The starting design was a nanobody directed at a response regulator transcription factor from Actinomycetes, and it sat against a helix of the target and the loop that follows it. The structures and outcomes described here come from a structural model, so they are plausible predictions that no experiment has checked.

Target sequence: AAAAGNAYLSPAPPRHVADALSATGATTRGEAARRRLNGLTTREREVLALLGEGLSNADAGRRLHMSEATVKTYVSRILTKLDCGNRVQAALLARDAGLQPGGLQPGGR

Starting nanobody, numbered sequentially along the chain: DVQLQASGGGSVQAGGSLRLSCVASQNISSPYNVGWYRQVPGSQRERVALIFNGRPEYAGSVEGRFTISRDNAKNSIYLQMNNLKPEDSAVYYCRAIFDEAYWGQGTQVTVSS

Modelled complex:
């Protein structure tokens, strides 16, 4: 199907199949996101969680008792390790993984 | 906004060497992480070498043959490629990563056997 009609890029599957695929897709996306976070240090995850909350570098620094410059260093490390192009991509990944200040959200969603 | 200009590509016989250069429009010293990536048509770009948190890291396929370096005074990143193999043929891109990630334009490396 063409990109036009994204709501109908393909015929809609039966309702029960669509529900199963959606649930499976959400679980798989969260699992994949969490696996990508495995390479981050504890401190990097703390910073990443605050990026997922929408905090600026200055606000994240205040929260974590770091200078803004130190936060920027962590952001550089995070973008590099996650192969993300910008903060928005990293924040979305954090939310997909269920990462919150204080740790990961359990896989139970 | 950081602009990156890669150069130094060319054709070389297997076993030869090339040195790639990438000049940034502004200071890319710490805390930037900087690196080189390569892409063969039809494939995703792959990371080849990176200076991460001040330490060089390499893809296994190039370790021992390639050396990444940075000259902060010249806002430049280099990739010394020795003992080149035909599978190293690709378009090479430099990258600089801070609050955002920036790509340079590619430079073609072609290694003939």

The target's T80 lay at the centre of the site. The binder's L50 and F52 (CDR2) and I97 (CDR3) packed against it, N33 (CDR1) hydrogen-bonded to it and to the target's S76, and framework residue R47 bonded to its backbone. Around this core, CDR3 reached the target's N57, K72, D83, G85 and R87. Each step altered the template, meaning the best design up to that point.

The first step, I97→L in CDR3, was predicted to be severely damaging. Isoleucine had packed against the target's L79 and T80 while its backbone hydrogen-bonded to S76. With leucine, the model found no reliable placement for the binder. The two side chains differ only in where they branch, which suggests that this spot is sensitive to shape.

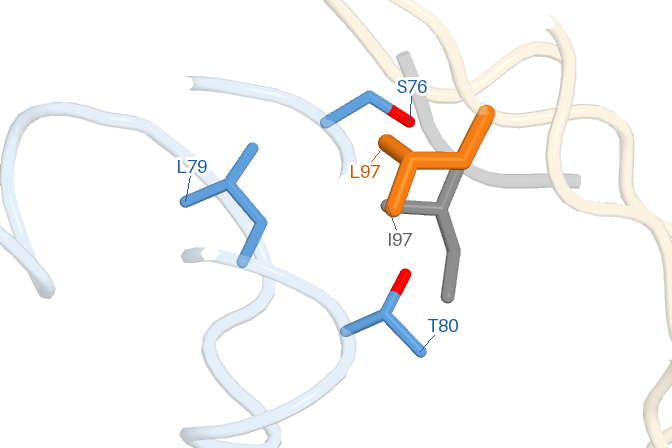
I97→L beside the target's S76, L79 and T80, with the old side chain in gray, the new one in orange and target residues in blue. Here and below, any dashes link polar atoms that lie close in one sampled model; the text counts only contacts that most of the models share.

For P31→K/N53→S, predicted affinity was higher, and the pair entered the template. In CDR1, proline's backbone had bonded to the target's S76, which lysine only grazed. In CDR2, asparagine had hardly reached the target's R77, whereas serine hydrogen-bonded to it. The binder's Y37 also gained a bond to the target's D83, and F98 settled against S76. The serine bond is a plausible contributor, but neither change was tested alone.

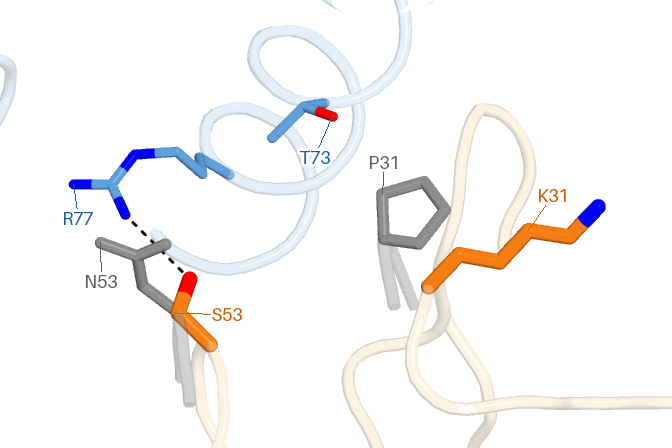
P31→K/N53→S with the target's T73 and R77.

F52→D in CDR2 had a strongly negative predicted effect. The ring had rested across the target's R77, T80 and K81, and the aspartate variant could not be placed with confidence. An acid might seem a natural partner for arginine and lysine, but their long side chains also offer a nonpolar surface, which the ring probably exploited.

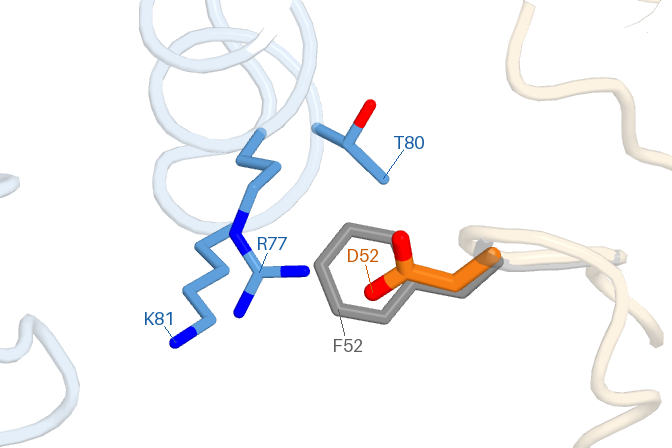
F52→D laid onto the earlier pose, with the target's R77, T80 and K81.

Next came A101→S in CDR3, which was predicted to be advantageous and was kept. Alanine had packed on the target's G85 and made a backbone-to-backbone hydrogen bond with it. Serine bonded to that backbone through its side chain, while the binder's R47 and R95 gained packing on the target's D83 and G85, respectively. Glycine leaves its backbone accessible, which may suit a small hydroxyl.

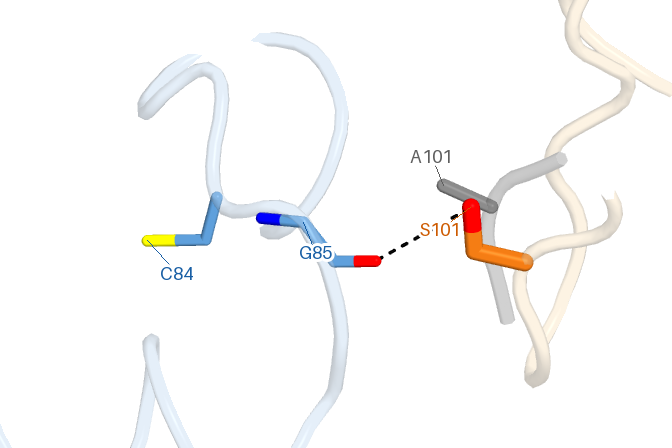
A101→S next to the target's C84 and G85.

Predicted affinity fell with D99→E, also in CDR3. Aspartate had hydrogen-bonded to the target's N57 and packed on K72 and V75. The longer glutamate retained N57 and formed a salt bridge with K72, but left V75. Meanwhile, the binder's Y37 and R47 lost contacts with the target's D83. The new salt bridge apparently could not make up for those losses.

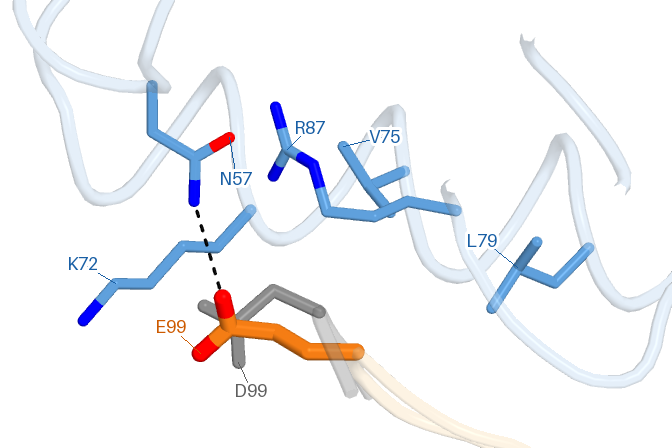
D99→E among the target's N57, K72, V75, L79 and R87.

The step N33→S/F98→Q was predicted to do heavy damage. In CDR1, serine held on to the target's T80 but dropped asparagine's second hydrogen bond, to S76. In CDR3, glutamine still packed on the target's K72, but a backbone bond to S76 took the place of the ring's packing there. Both changes thinned the side-chain contact with S76, and either could have contributed.

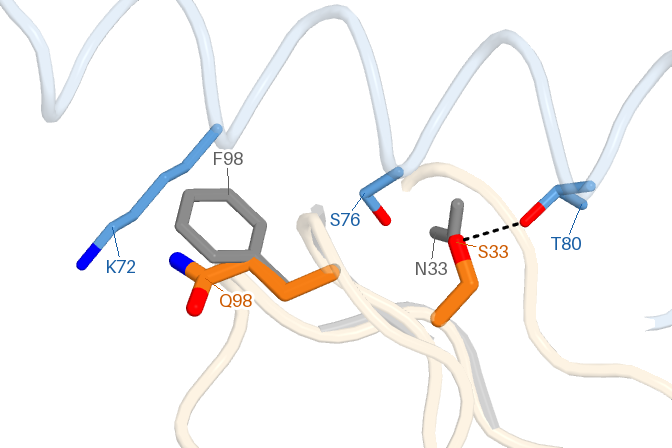
N33→S/F98→Q with the target's K72, S76 and T80, the old binder laid onto the new pose.

With F98→L alone, the predicted effect was negative. Like glutamine, leucine stayed on the target's K72 and traded packing on S76 for a backbone bond. Several binder contacts with the target's D83 and G85 also disappeared. Hydrophobicity alone seemed insufficient, perhaps because a broad ring covers this face of the helix better.

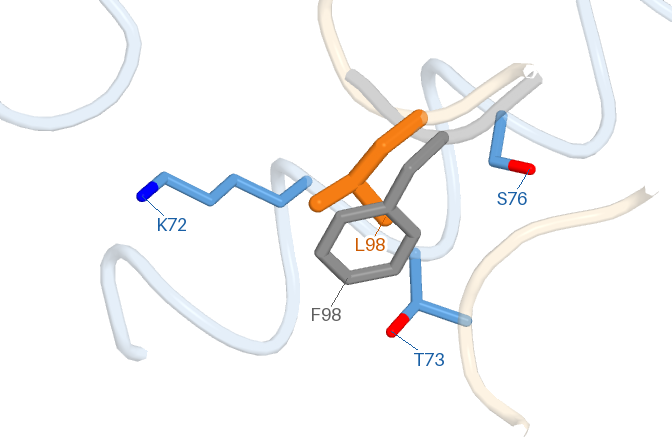
F98→L against the target's K72, T73 and S76.

F52→L gave much lower predicted affinity. Leucine touched the same target residues as phenylalanine, R77, T80 and K81, so the local contacts do not explain the size of the drop. Farther away, the binder's Y37 and R47 lost packing on the target's D83, and R95 lost a bond to G85. The flat ring may help set the angle of the whole binder.

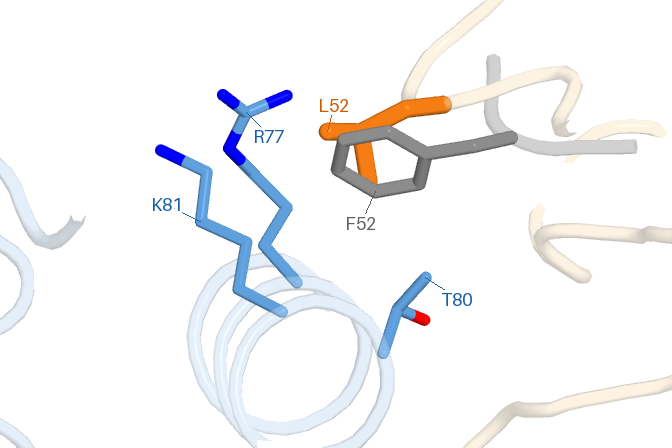
F52→L with the target's R77, T80 and K81.

The predicted effect of Y32→W/I97→V was sharply negative. Neither aromatic residue at CDR1 position 32 made a lasting contact with the target. Valine, one carbon shorter than isoleucine, kept the target's L79 and packed on S76 instead of T80, while the binder's R95 came away from G85. Poorer filling of the core is one reading, though tryptophan could also have disturbed its own loop.

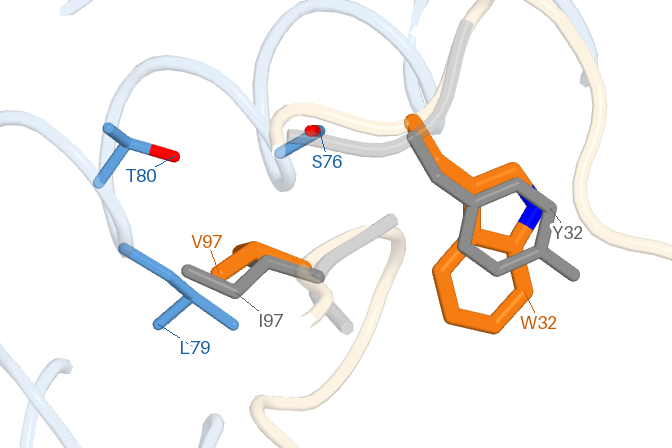
Y32→W/I97→V, with the target's S76, L79 and T80.

Trimming CDR2 with L50→A was predicted to be highly damaging. Leucine had packed on the target's T80, and with alanine the model no longer settled on a trustworthy complex. A methyl group was probably too short to fill the space beside the threonine.

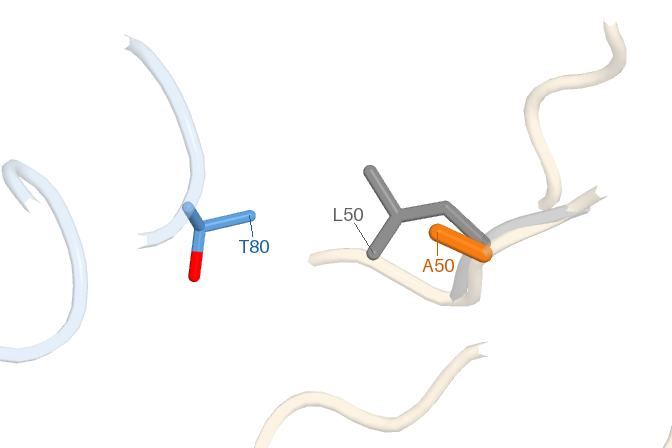
L50→A laid onto the earlier pose, beside the target's T80.

D99→Q raised predicted affinity substantially and became part of the template. Glutamine preserved aspartate's bond to the target's N57 and its packing on K72 and V75, and added a hydrogen bond to the K72 backbone. The gain came even though the binder's Y37 and R47 lost contacts with the target's D83. Glutamate has the same reach, so the likely difference is the amide, which can donate a hydrogen bond to a backbone carbonyl as a carboxylate cannot.

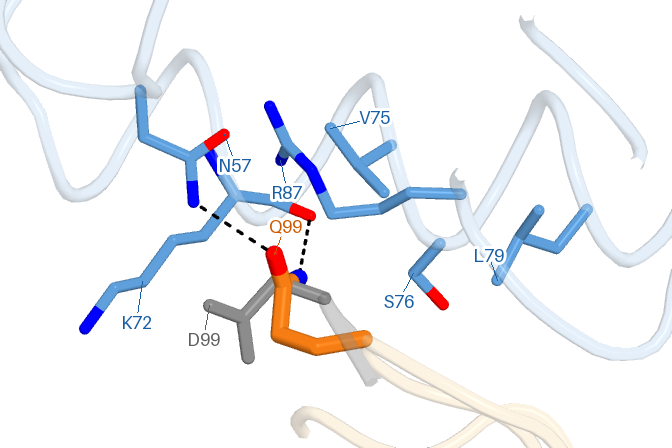
D99→Q surrounded by the target's N57, K72, V75, S76, L79 and R87.

For S101→T, predicted affinity was lower. In the current template, serine packed on the target's G85 and bonded to it backbone to backbone. Threonine kept only the packing, although the binder's R47 gained a salt bridge with the target's D83. The extra methyl may have hindered the close approach of the two backbones.

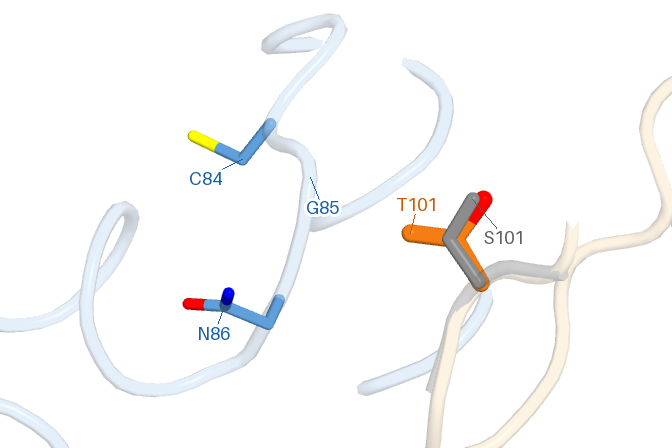
S101→T by the target's C84, G85 and N86, the old binder laid onto the new pose.

The model predicted N33→T to be damaging. As serine had, threonine maintained the bond and packing with the target's T80 but lost the bond to S76. The binder's L50 also slipped off T80. Asparagine's amide seems able to bridge two hydroxyls a helical turn apart, which neither shorter replacement managed.

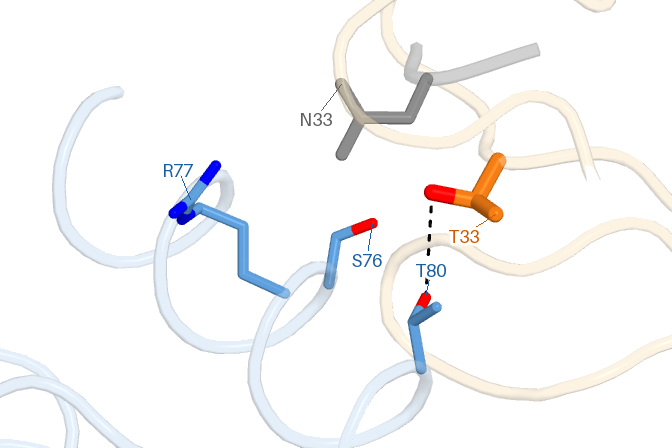
N33→T facing the target's S76, R77 and T80.

R95→K/I97→D, both in CDR3, came with a large negative predicted effect. Arginine had formed a salt bridge with the target's D83 and a bond to the C84 backbone, and isoleucine had covered L79 and T80. The variant had no dependable pose. Putting a charge against that nonpolar patch was probably costly, but the lysine's share cannot be separated out.

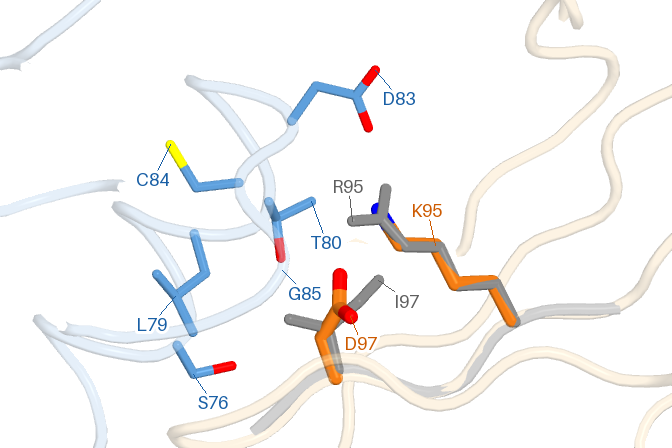
R95→K/I97→D laid onto the earlier pose, with the target's S76, L79, T80, D83, C84 and G85.

Predicted affinity dropped steeply with L50→I/F52→Y in CDR2. Isoleucine still packed on the target's T80, and tyrosine on T80 and K81, but the ring's contact with R77 was gone. The binder's I97 also lost its packing on T80. Two conservative changes together appear to have unsettled a closely fitted core.

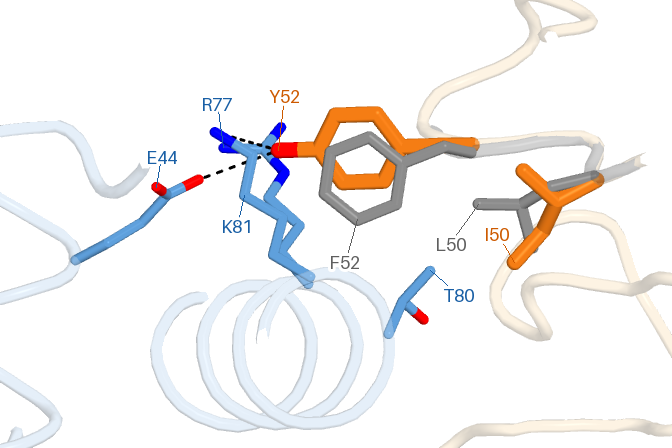
L50→I/F52→Y with the target's E44, R77, T80 and K81, the old binder laid onto the new pose.

S53→Q/S101→N was predicted to be very damaging. At position 53, glutamine merely packed on the target's R77, where serine had hydrogen-bonded. At position 101, asparagine stayed on the target's G85 but bonded to it through its side chain instead of its backbone. Both positions may prefer small residues, though this step could not apportion the loss.

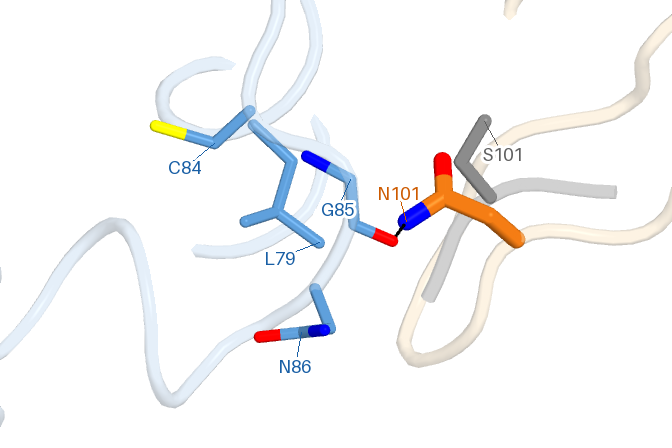
S101→N near the target's L79, C84, G85 and N86.

The predicted effect of R95→Y/S101→A was positive, and both changes were adopted. Tyrosine gave up arginine's links to the target's D83 and C84 and only brushed T80, while alanine kept the same G85 contacts as serine. The binder's Y37 and R47 now engaged D83, with a hydrogen bond and a salt bridge respectively, although I97 lost its contacts with S76 and T80. The framework may have compensated for the missing arginine, but neither change can be credited alone.

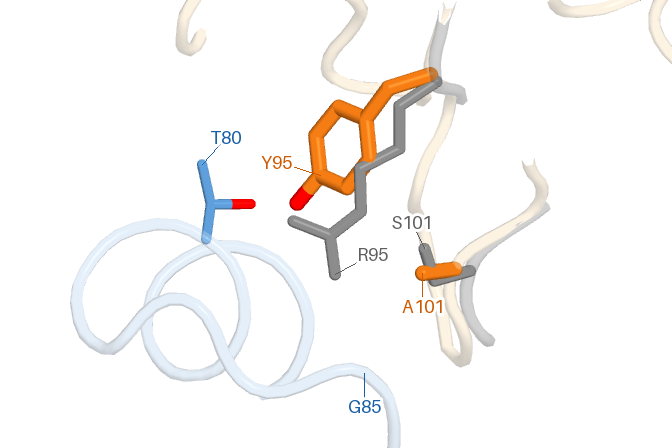
R95→Y/S101→A with the target's T80 and G85, the old binder laid onto the new pose.

That variant was the best design overall, with a confidently modelled interface and much higher predicted affinity than the start. It carried P31→K/N53→S/R95→Y/D99→Q, position 101 having returned to alanine.

Final sequence: DVQLQASGGGSVQAGGSLRLSCVASQNISSKYNVGWYRQVPGSQRERVALIFSGRPEYAGSVEGRFTISRDNAKNSIYLQMNNLKPEDSAVYYCYAIFQEAYWGQGTQVTVSS

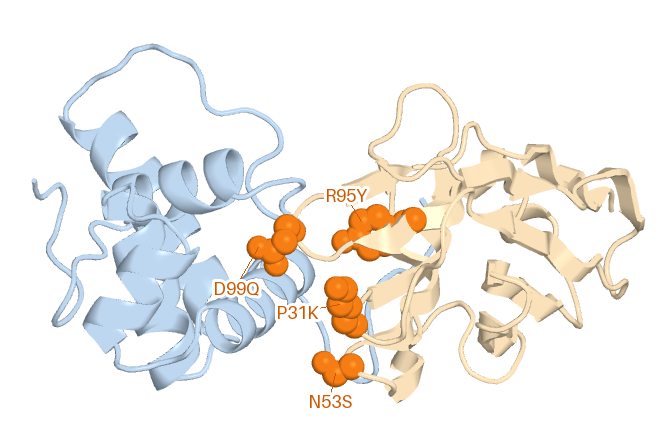
The final complex, with the target in pale blue, the binder in pale orange and side chains that differ from the start as orange spheres.

For this target, the predictions favor a precisely shaped hydrophobic core on the helix: the binder's L50 against the target's T80, F52 across R77, T80 and K81, I97 on L79, and F98 on K72 and S76. Around it they favor neutral hydrogen-bonding side chains, with N33 bridging the target's S76 and T80, S53 meeting R77, and especially Q99 reaching N57 and the K72 backbone. At the target's loop, they favor alanine or serine at binder position 101 beside G85, and framework residues Y37 and R47 on D83, with no strict need for arginine at 95.

They weigh against shrinking or reshaping the core residues, shortening position 33 and enlarging position 101. They also discourage adding acids simply because the site is rich in lysine and arginine, since a ring at 52 and an amide at 99 were each predicted to bind better than a negative charge.